# Substitutions in a nanobody against Cas2

The target is the CRISPR-associated endoribonuclease Cas2 from Gammaproteobacteria.

Target sequence: MAKQRLPHIVTYDIAEPKRLQRIHRFLKKVALPLQYSVFLLEADAQRIAQLEQQLATMIHPREDDIRIYPLPNQPDWCAIGRPLWDEGMLLTGMRLPVAAQLKAETFWDEHTRALTRSNS

Starting nanobody, numbered sequentially along the chain: QVQLQESGGGLVQAGGSLRLSCTTSGFTGDVQGVSWFRQAPGEEREFVGAILTIVDLTDYADSVKGRFTISRDNAKNTFYLQMNSLKTEDTAVYYCAKADNDVLEDDPSQYDYWGQGTQVTVSS

Structure prediction before any mutation:
Amino acid sequence: MAKQRLPHIVTYDIAEPKRLQRIHRFLKKVALPLQYSVFLLEADAQRIAQLEQQLATMIHPREDDIRIYPLPNQPDWCAIGRPLWDEGMLLTGMRLPVAAQLKAETFWDEHTRALTRSNS
Amino acid sequence: QVQLQESGGGLVQAGGSLRLSCTTSGFTGDVQGVSWFRQAPGEEREFVGAILTIVDLTDYADSVKGRFTISRDNAKNTFYLQMNSLKTEDTAVYYCAKADNDVLEDDPSQYDYWGQGTQVTVSS
């Protein structure tokens, strides 16, 4: 298995409220909350397989939905509305845009890497 | 018949160490996680810590963090609670517990199987 650690988005939709709370509490111990049902985790393939196995023991297989999406290293992203984190906060393998210092790439209508070229 | 059985309790002086065991039997497949609780006389059961072995996660109550360590025997039928730097406040009956689904919860009502407990007494 590859040893490369990549950021992953873990998202879920859990039908039963107590199971939802258990899943949320577990994920807070191993990953960074981005939004209520969305977590960020930097891990290699072996760690992701372990996470899948653990989550499978915690869900109802016909009622619940969990998805894990890999991201490239240092992914581009945009946030609109209330800031997600304090300024200067760093994530493993990813930097957050500081709203006061960077422009969202959609305003520039540029090809790629607009965020990396924008200084504020 | 599924069973959890604690052992290793006893009398120990403050500052000392003790290792408790939780032996599991009768479960389908390997048990992949247990939680430890304790109960002092006249009090409710208090969460001590938990282990989820698939993801190598341990979690501890603030009152024992740094002093207690949970581990598993490689044979996968025994879990340990290593208790170091014991205090008189650690005196209690210690229980291991398991739910049908793996959980990481501090609420005892979430657990389906309990051992009978083992007494730990810490003297000053």
């Amino acid at each position: 298995m590859a040893k490369q650690r990549l950021p992953h988005i873990v998202t879920y939709d859990i039908a039963e409220p107590k199971r939802l709370q258990r899943i949320h509490r577990f994920l807070k111990k191993v990953a960074l909350p981005l939004q209520y049902s969305v977590f960020l985790l930097e891990a290699d393939a072996q760690r992701i397989a372990q996470l899948e196995q653990q989550l499978a023991t915690m869900i109802h297989p016909r009622e619940d939905d969990i998805r894990i999406y890999p991201l490239p290293n240092q992914p581009d992203w945009c946030a609109i509305g209330r800031p997600l984190w304090d300024e200067g906060m760093l994530l493993t393998g990813m930097r957050l845009p500081v709203a006061a210092q960077l422009k969202a790439e959609t305003f520039w209508d540029e090809h790629t890497r607009a965020l990396t070229r924008s200084n504020s | 018949q599924v069973q959890l059985q604690e052992s290793g309790g006893g009398l120990v002086q403050a500052g000392g160490s003790l290792r408790l065991s939780c032996t599991t039997s009768g479960f389908t497949g390997d048990v992949q996680g247990v939680s430890w609780f304790r109960q002092a006389p006249g009090e409710e059961r208090e969460f001590v810590g938990a282990i989820l072995t698939i993801v190598d996660l341990t979690d501890y109550a603030d009152s024992v963090k740094g002093r207690f360590t949970i581990s598993r025997d490689n044979a996968k039928n025994t879990f340990y609670l290593q208790m170091n730097s014991l205090k008189t406040e650690d005196t209690a009956v210690y229980y291991c517990a398991k739910a049908d689904n793996d959980v990481l919860e501090d609420d005892p009502s979430q657990y389906d199987y309990w051992g009978q407990g083992t007494q730990v007494t810490v003297s000053s």

All structures and binding outcomes here are computer predictions, not measurements.

## Design 1: L52->D

Is L52->D expected to strengthen, weaken or preserve binding?

Result: It weakens binding greatly, by this estimate.

In the binder's CDR2 loop, L52 rests against target F26 and Q54. The aspartate variant has no reliable pose, probably because a short, charged side chain suits the aromatic F26 poorly.

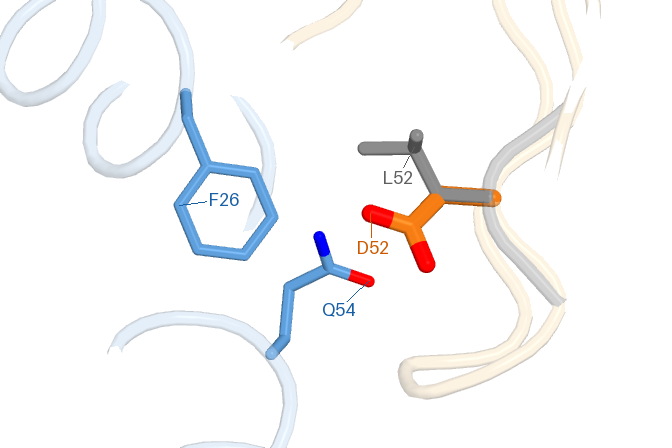
L52->D near target F26 and Q54, with the old side chain gray, the new one orange and target residues blue. Each close-up shows one of several predicted models, with close polar atoms joined by dashes; the discussion ignores those that don't recur across predictions.

## Design 2: L57->K

What happens to predicted affinity when L57->K is introduced?

Result: Predicted affinity falls sharply.

Binder L57, also in CDR2, lies against target F26 and K29. With lysine, the binder cannot be placed confidently. A positive charge here may repel K29 while offering F26 a poorer hydrophobic partner.

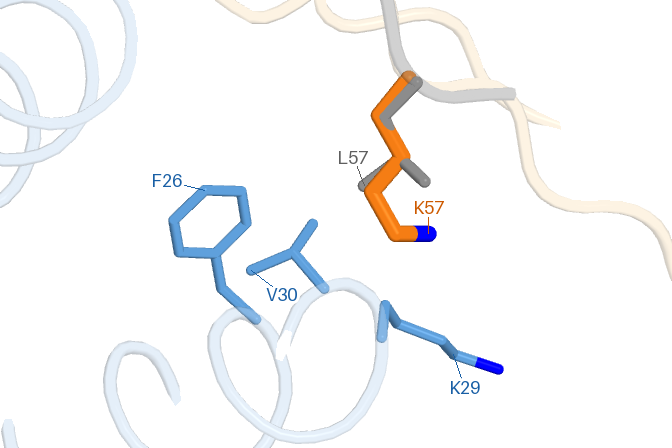
L57->K with target F26, K29 and V30.

## Design 3: D102->I

What is the net effect of D102->I on modelled binding?

Result: A net loss in modelled binding.

Binder D102, in CDR3, hydrogen-bonds to target Q54 and T57 and sits against T57. An isoleucine side chain cannot form those bonds, which may explain the loss, though the variant's pose is too uncertain to tell.

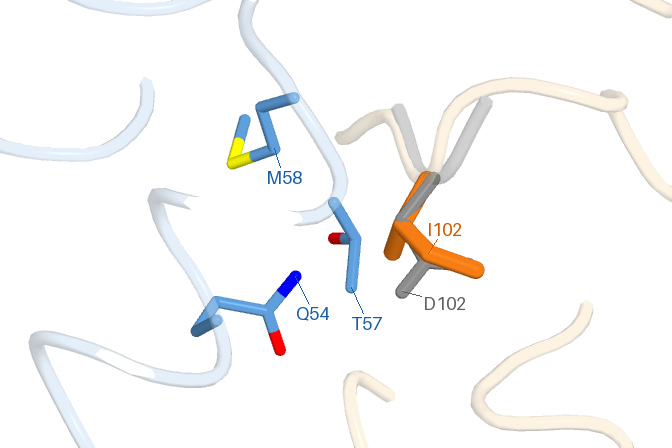
D102->I with target Q54, T57 and M58.

## Design 4: V55->A

Does V55->A improve or worsen predicted binding?

Result: It worsens predicted binding considerably.

Binder V55, in CDR2, nestles among target F26, Q50 and Q54, all in helices. The alanine variant lacks a dependable pose. Removing two methyl groups plausibly leaves this space underfilled.

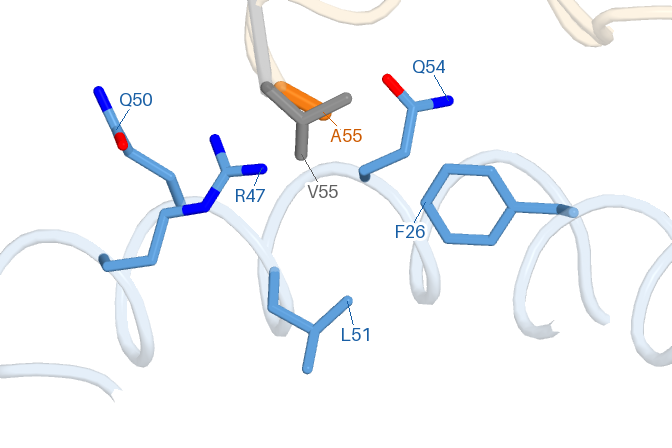
V55->A with target F26, R47, Q50, L51 and Q54.

## Design 5: I54->Q

Is I54->Q predicted to make this a weaker or a stronger binder?

Result: A much weaker binder, in the prediction.

Binder I54, in CDR2, lies along target Q50, Q53 and Q54. Although these partners are polar, their methylene groups offer a surface for nonpolar packing. A flexible, polar glutamine may cover that surface less well, but no trustworthy pose shows its contacts.

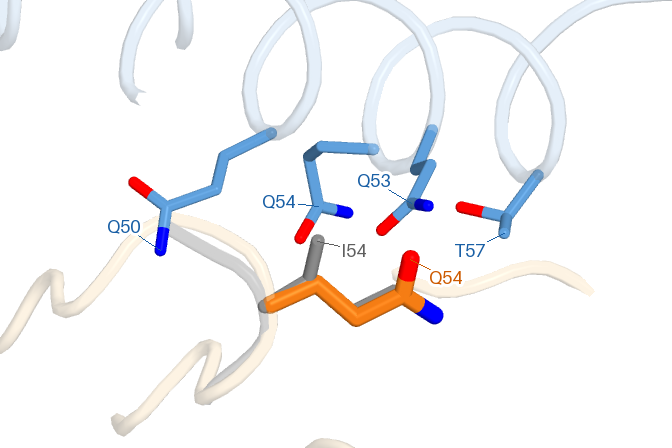
I54->Q with target Q50, Q53, Q54 and T57.

## Design 6: V55->Y

Is V55->Y estimated to strengthen, weaken or preserve binding?

Result: It weakens binding severely, by this estimate.

Tyrosine puts a large ring where the binder's valine meets target F26, Q50 and Q54, and the pose becomes uncertain. Since alanine also fares badly, the site seems to need something close to valine's size.

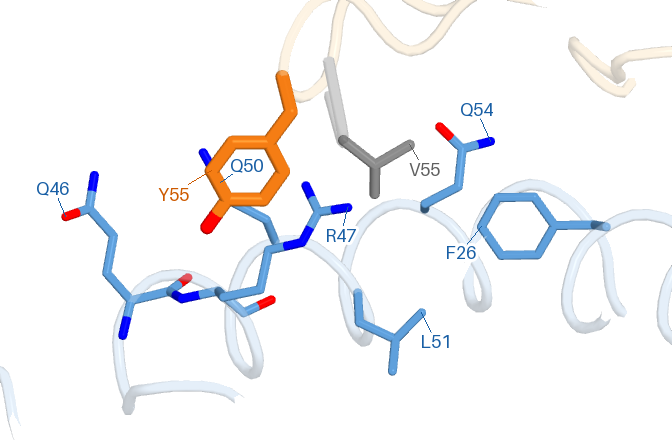
V55->Y with target residues including F26, Q50 and Q54.

## Design 7: N101->P

What happens to computed affinity with N101->P?

Result: Computed affinity rises, and this design replaces the start as the running best.

Binder N101, in CDR3, only grazes target T57, whereas proline packs against both T57 and M58. Its nonpolar ring probably suits the methionine and may also stiffen the loop.

Elsewhere, binder D56 gains a hydrogen bond to target Q50, and binder Q110 gains a backbone hydrogen bond with target R22. Binder L52 loses its contact with target Q54, and binder D102 loses its hydrogen bonds to target Q54 and T57, so those bonds appear dispensable in this setting.

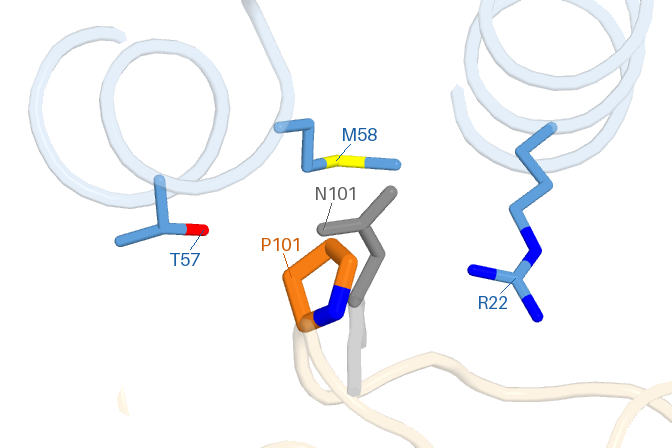
N101->P with target R22, T57 and M58.

## Design 8: D56->E

What is the net effect on predicted binding when the running best takes D56->E?

Result: A net gain in predicted binding, so E56 joins P101 in the running best.

Binder D56, in CDR2, hydrogen-bonds to target Q50. Glutamate instead forms a salt bridge with target R47, presumably because it carries the same charge one methylene farther. The design improves even though binder L57 loses contact with target K29.

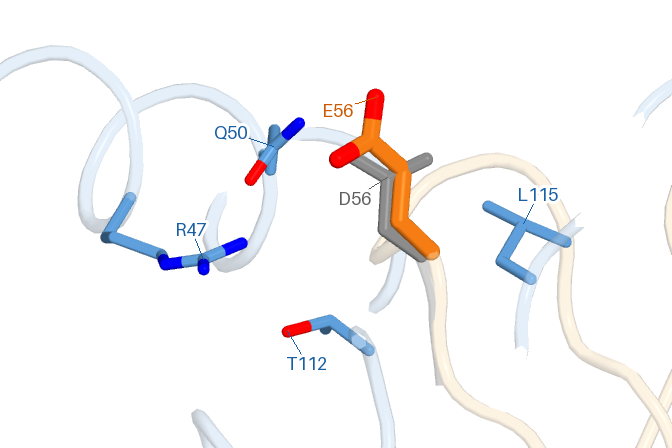
D56->E with target R47, Q50, T112 and L115.

## Design 9: V103->I

Does V103->I improve or worsen modelled binding?

Result: It improves modelled binding, and I103 is carried forward with E56 and P101.

At this CDR3 position, both valine and isoleucine lean on target R22. The pose shifts, and binder L57 regains its contact with target K29. The extra carbon may cover more of the arginine's aliphatic stem, though the gain could also come from the shift.

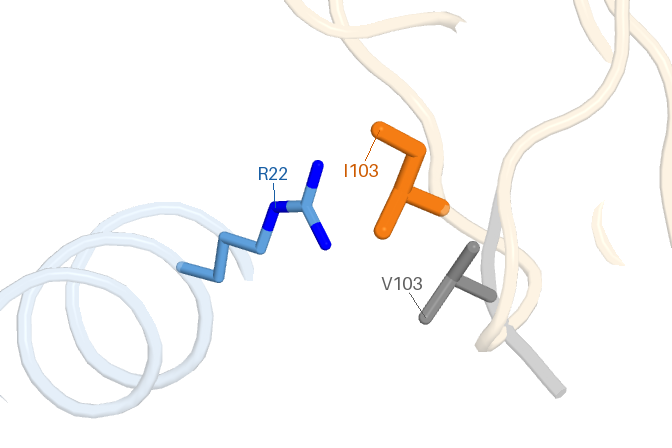
V103->I with target R22.

## Design 10: L104->A

Would L104->A be expected to give a stronger or a weaker binder?

Result: A far weaker binder is expected.

Binder L104, in CDR3, presses against target K29, probably along the lysine's hydrocarbon chain. Alanine is likely too short to do the same, and the variant has no well-defined pose.

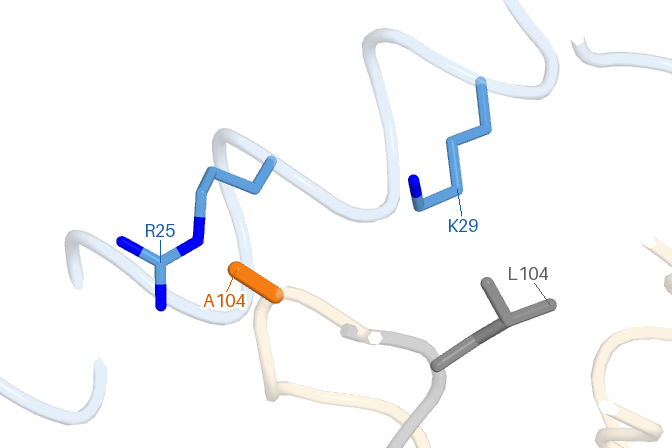
L104->A with target R25 and K29.

## Design 11: V34->L

Does V34->L strengthen, weaken or preserve computed binding?

Result: It roughly preserves binding, by this estimate, and the running best keeps V34.

Neither valine nor leucine at this CDR1 position contacts the target consistently. The pose shifts, but with no evident benefit or cost.

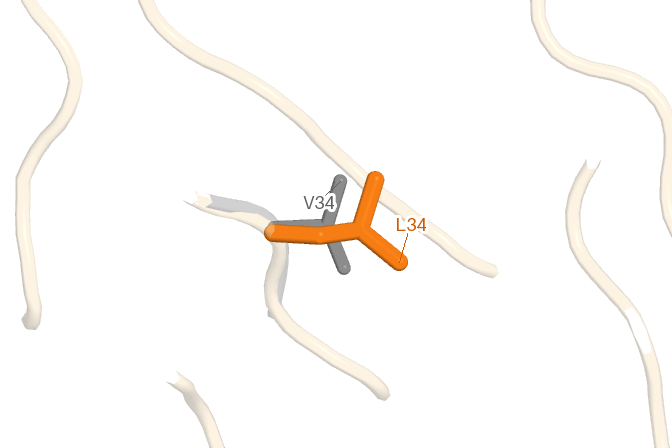
V34->L, with no target residue close enough to be drawn.

## Design 12: Q32->N

What happens to predicted affinity when the binder takes Q32->N?

Result: Predicted affinity holds about steady, and the running best keeps Q32.

This substitution shortens an amide side chain in CDR1. Neither version has a lasting contact with the target, which probably explains the neutral outcome.

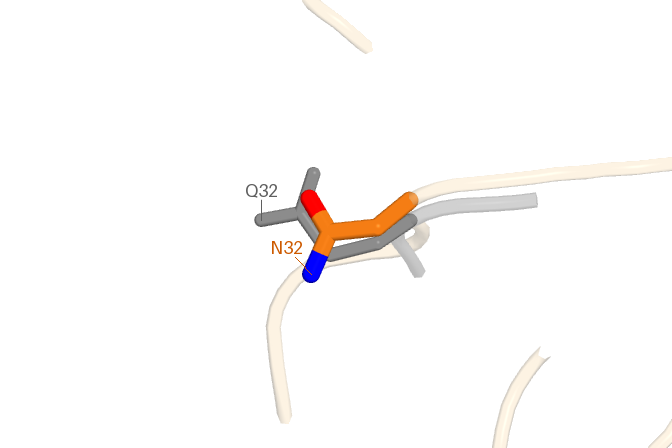
Q32->N, with no target residue near enough to show.

## Design 13: L57->K

What is the net effect on computed binding of L57->K, now alongside E56, P101 and I103?

Result: A large net loss in computed binding.

In the running best, binder L57 contacts target K29 but no longer packs against F26. Lysine again leaves the pose unresolved. Repulsion from K29 would account for the loss in both backgrounds.

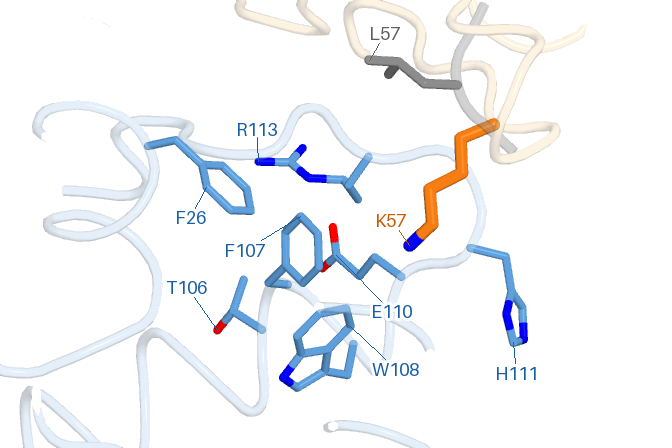
L57->K with target residues including F26, F107, W108 and E110.

## Design 14: E56->V

Is E56->V predicted to improve or worsen binding?

Result: It is predicted to worsen binding greatly.

In the running best, binder E56 no longer bridges to target R47 and only brushes target Q50, F107 and W108. The valine variant cannot be placed reliably, and such light contacts do not explain so large a loss. The position may favor a long acidic side chain, since glutamate outperforms both aspartate and valine.

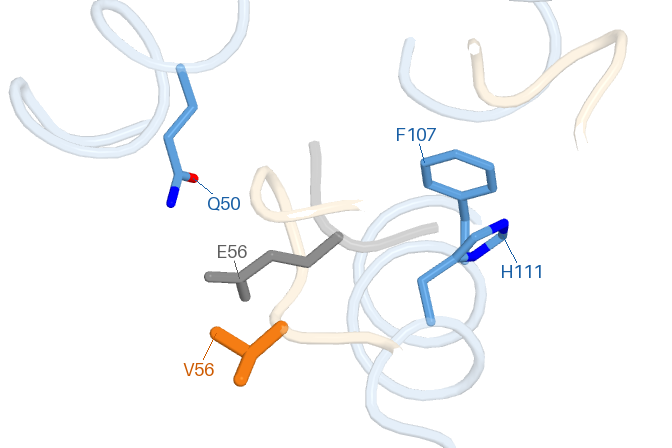
E56->V with target Q50, F107 and H111.

## Design 15: P101->D

Does P101->D make this a weaker or a stronger binder in the model?

Result: A much weaker binder, as modelled.

Binder P101 sits against target M58, while aspartate merely skims target T57. The pose shifts, and binder Q110 loses its backbone hydrogen bond with target R22 and its hydrogen bond to target R25.

New contacts do not compensate: binder L52 meets target Q54, binder E56 meets target L115, and binder T58 forms a backbone hydrogen bond with target H111. Proline outperforms both asparagine and aspartate, suggesting that its nonpolar ring, its rigidity or both matter here.

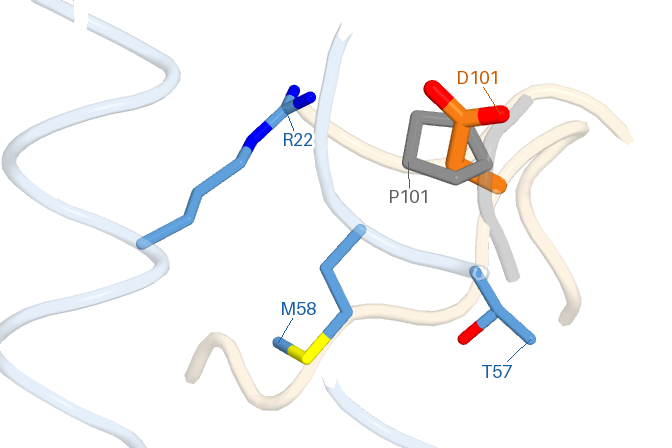
P101->D with target R22, T57 and M58.

## The overall best: D56->E, N101->P and V103->I

Design 9 is the overall best. It has a confidently modelled interface and is predicted to bind far better than the start.

Final sequence: QVQLQESGGGLVQAGGSLRLSCTTSGFTGDVQGVSWFRQAPGEEREFVGAILTIVELTDYADSVKGRFTISRDNAKNTFYLQMNSLKTEDTAVYYCAKADPDILEDDPSQYDYWGQGTQVTVSS

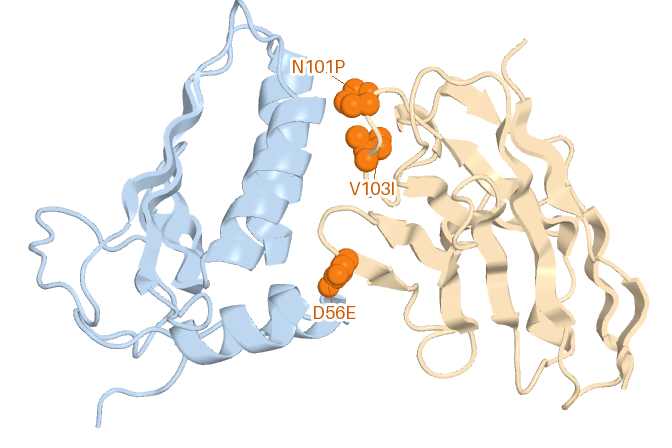
The whole final complex, with the target pale blue, the binder pale orange and side chains that differ from the start as orange spheres.

## What this target wants from a binder

In CDR2, the predictions favor aliphatic side chains: binder L52 on target F26, binder I54 along target Q50, Q53 and Q54, and binder L57 on target K29. Binder V55 appears well sized for target F26, Q50, Q54 and W108, and makes a backbone hydrogen bond with W108. Glutamate is the best residue tried at binder position 56, although its salt bridge does not persist.

In CDR3, they favor nonpolar packing by binder P101, I103 and L104 against target M58, R22 and K29, respectively. Binder E105 adds a salt bridge to target R25, and binder Q110 hydrogen-bonds to target R22 and R25, though neither is tested by substitution.

The predictions argue against aspartate at binder positions 52 and 101, glutamine at 54, lysine at 57, and replacing the acids at 56 and 102 with branched hydrophobic residues. They also disfavor shrinking 55 or 104, or putting a bulky ring at 55. The conservative CDR1 substitutions at 32 and 34 make little predicted difference.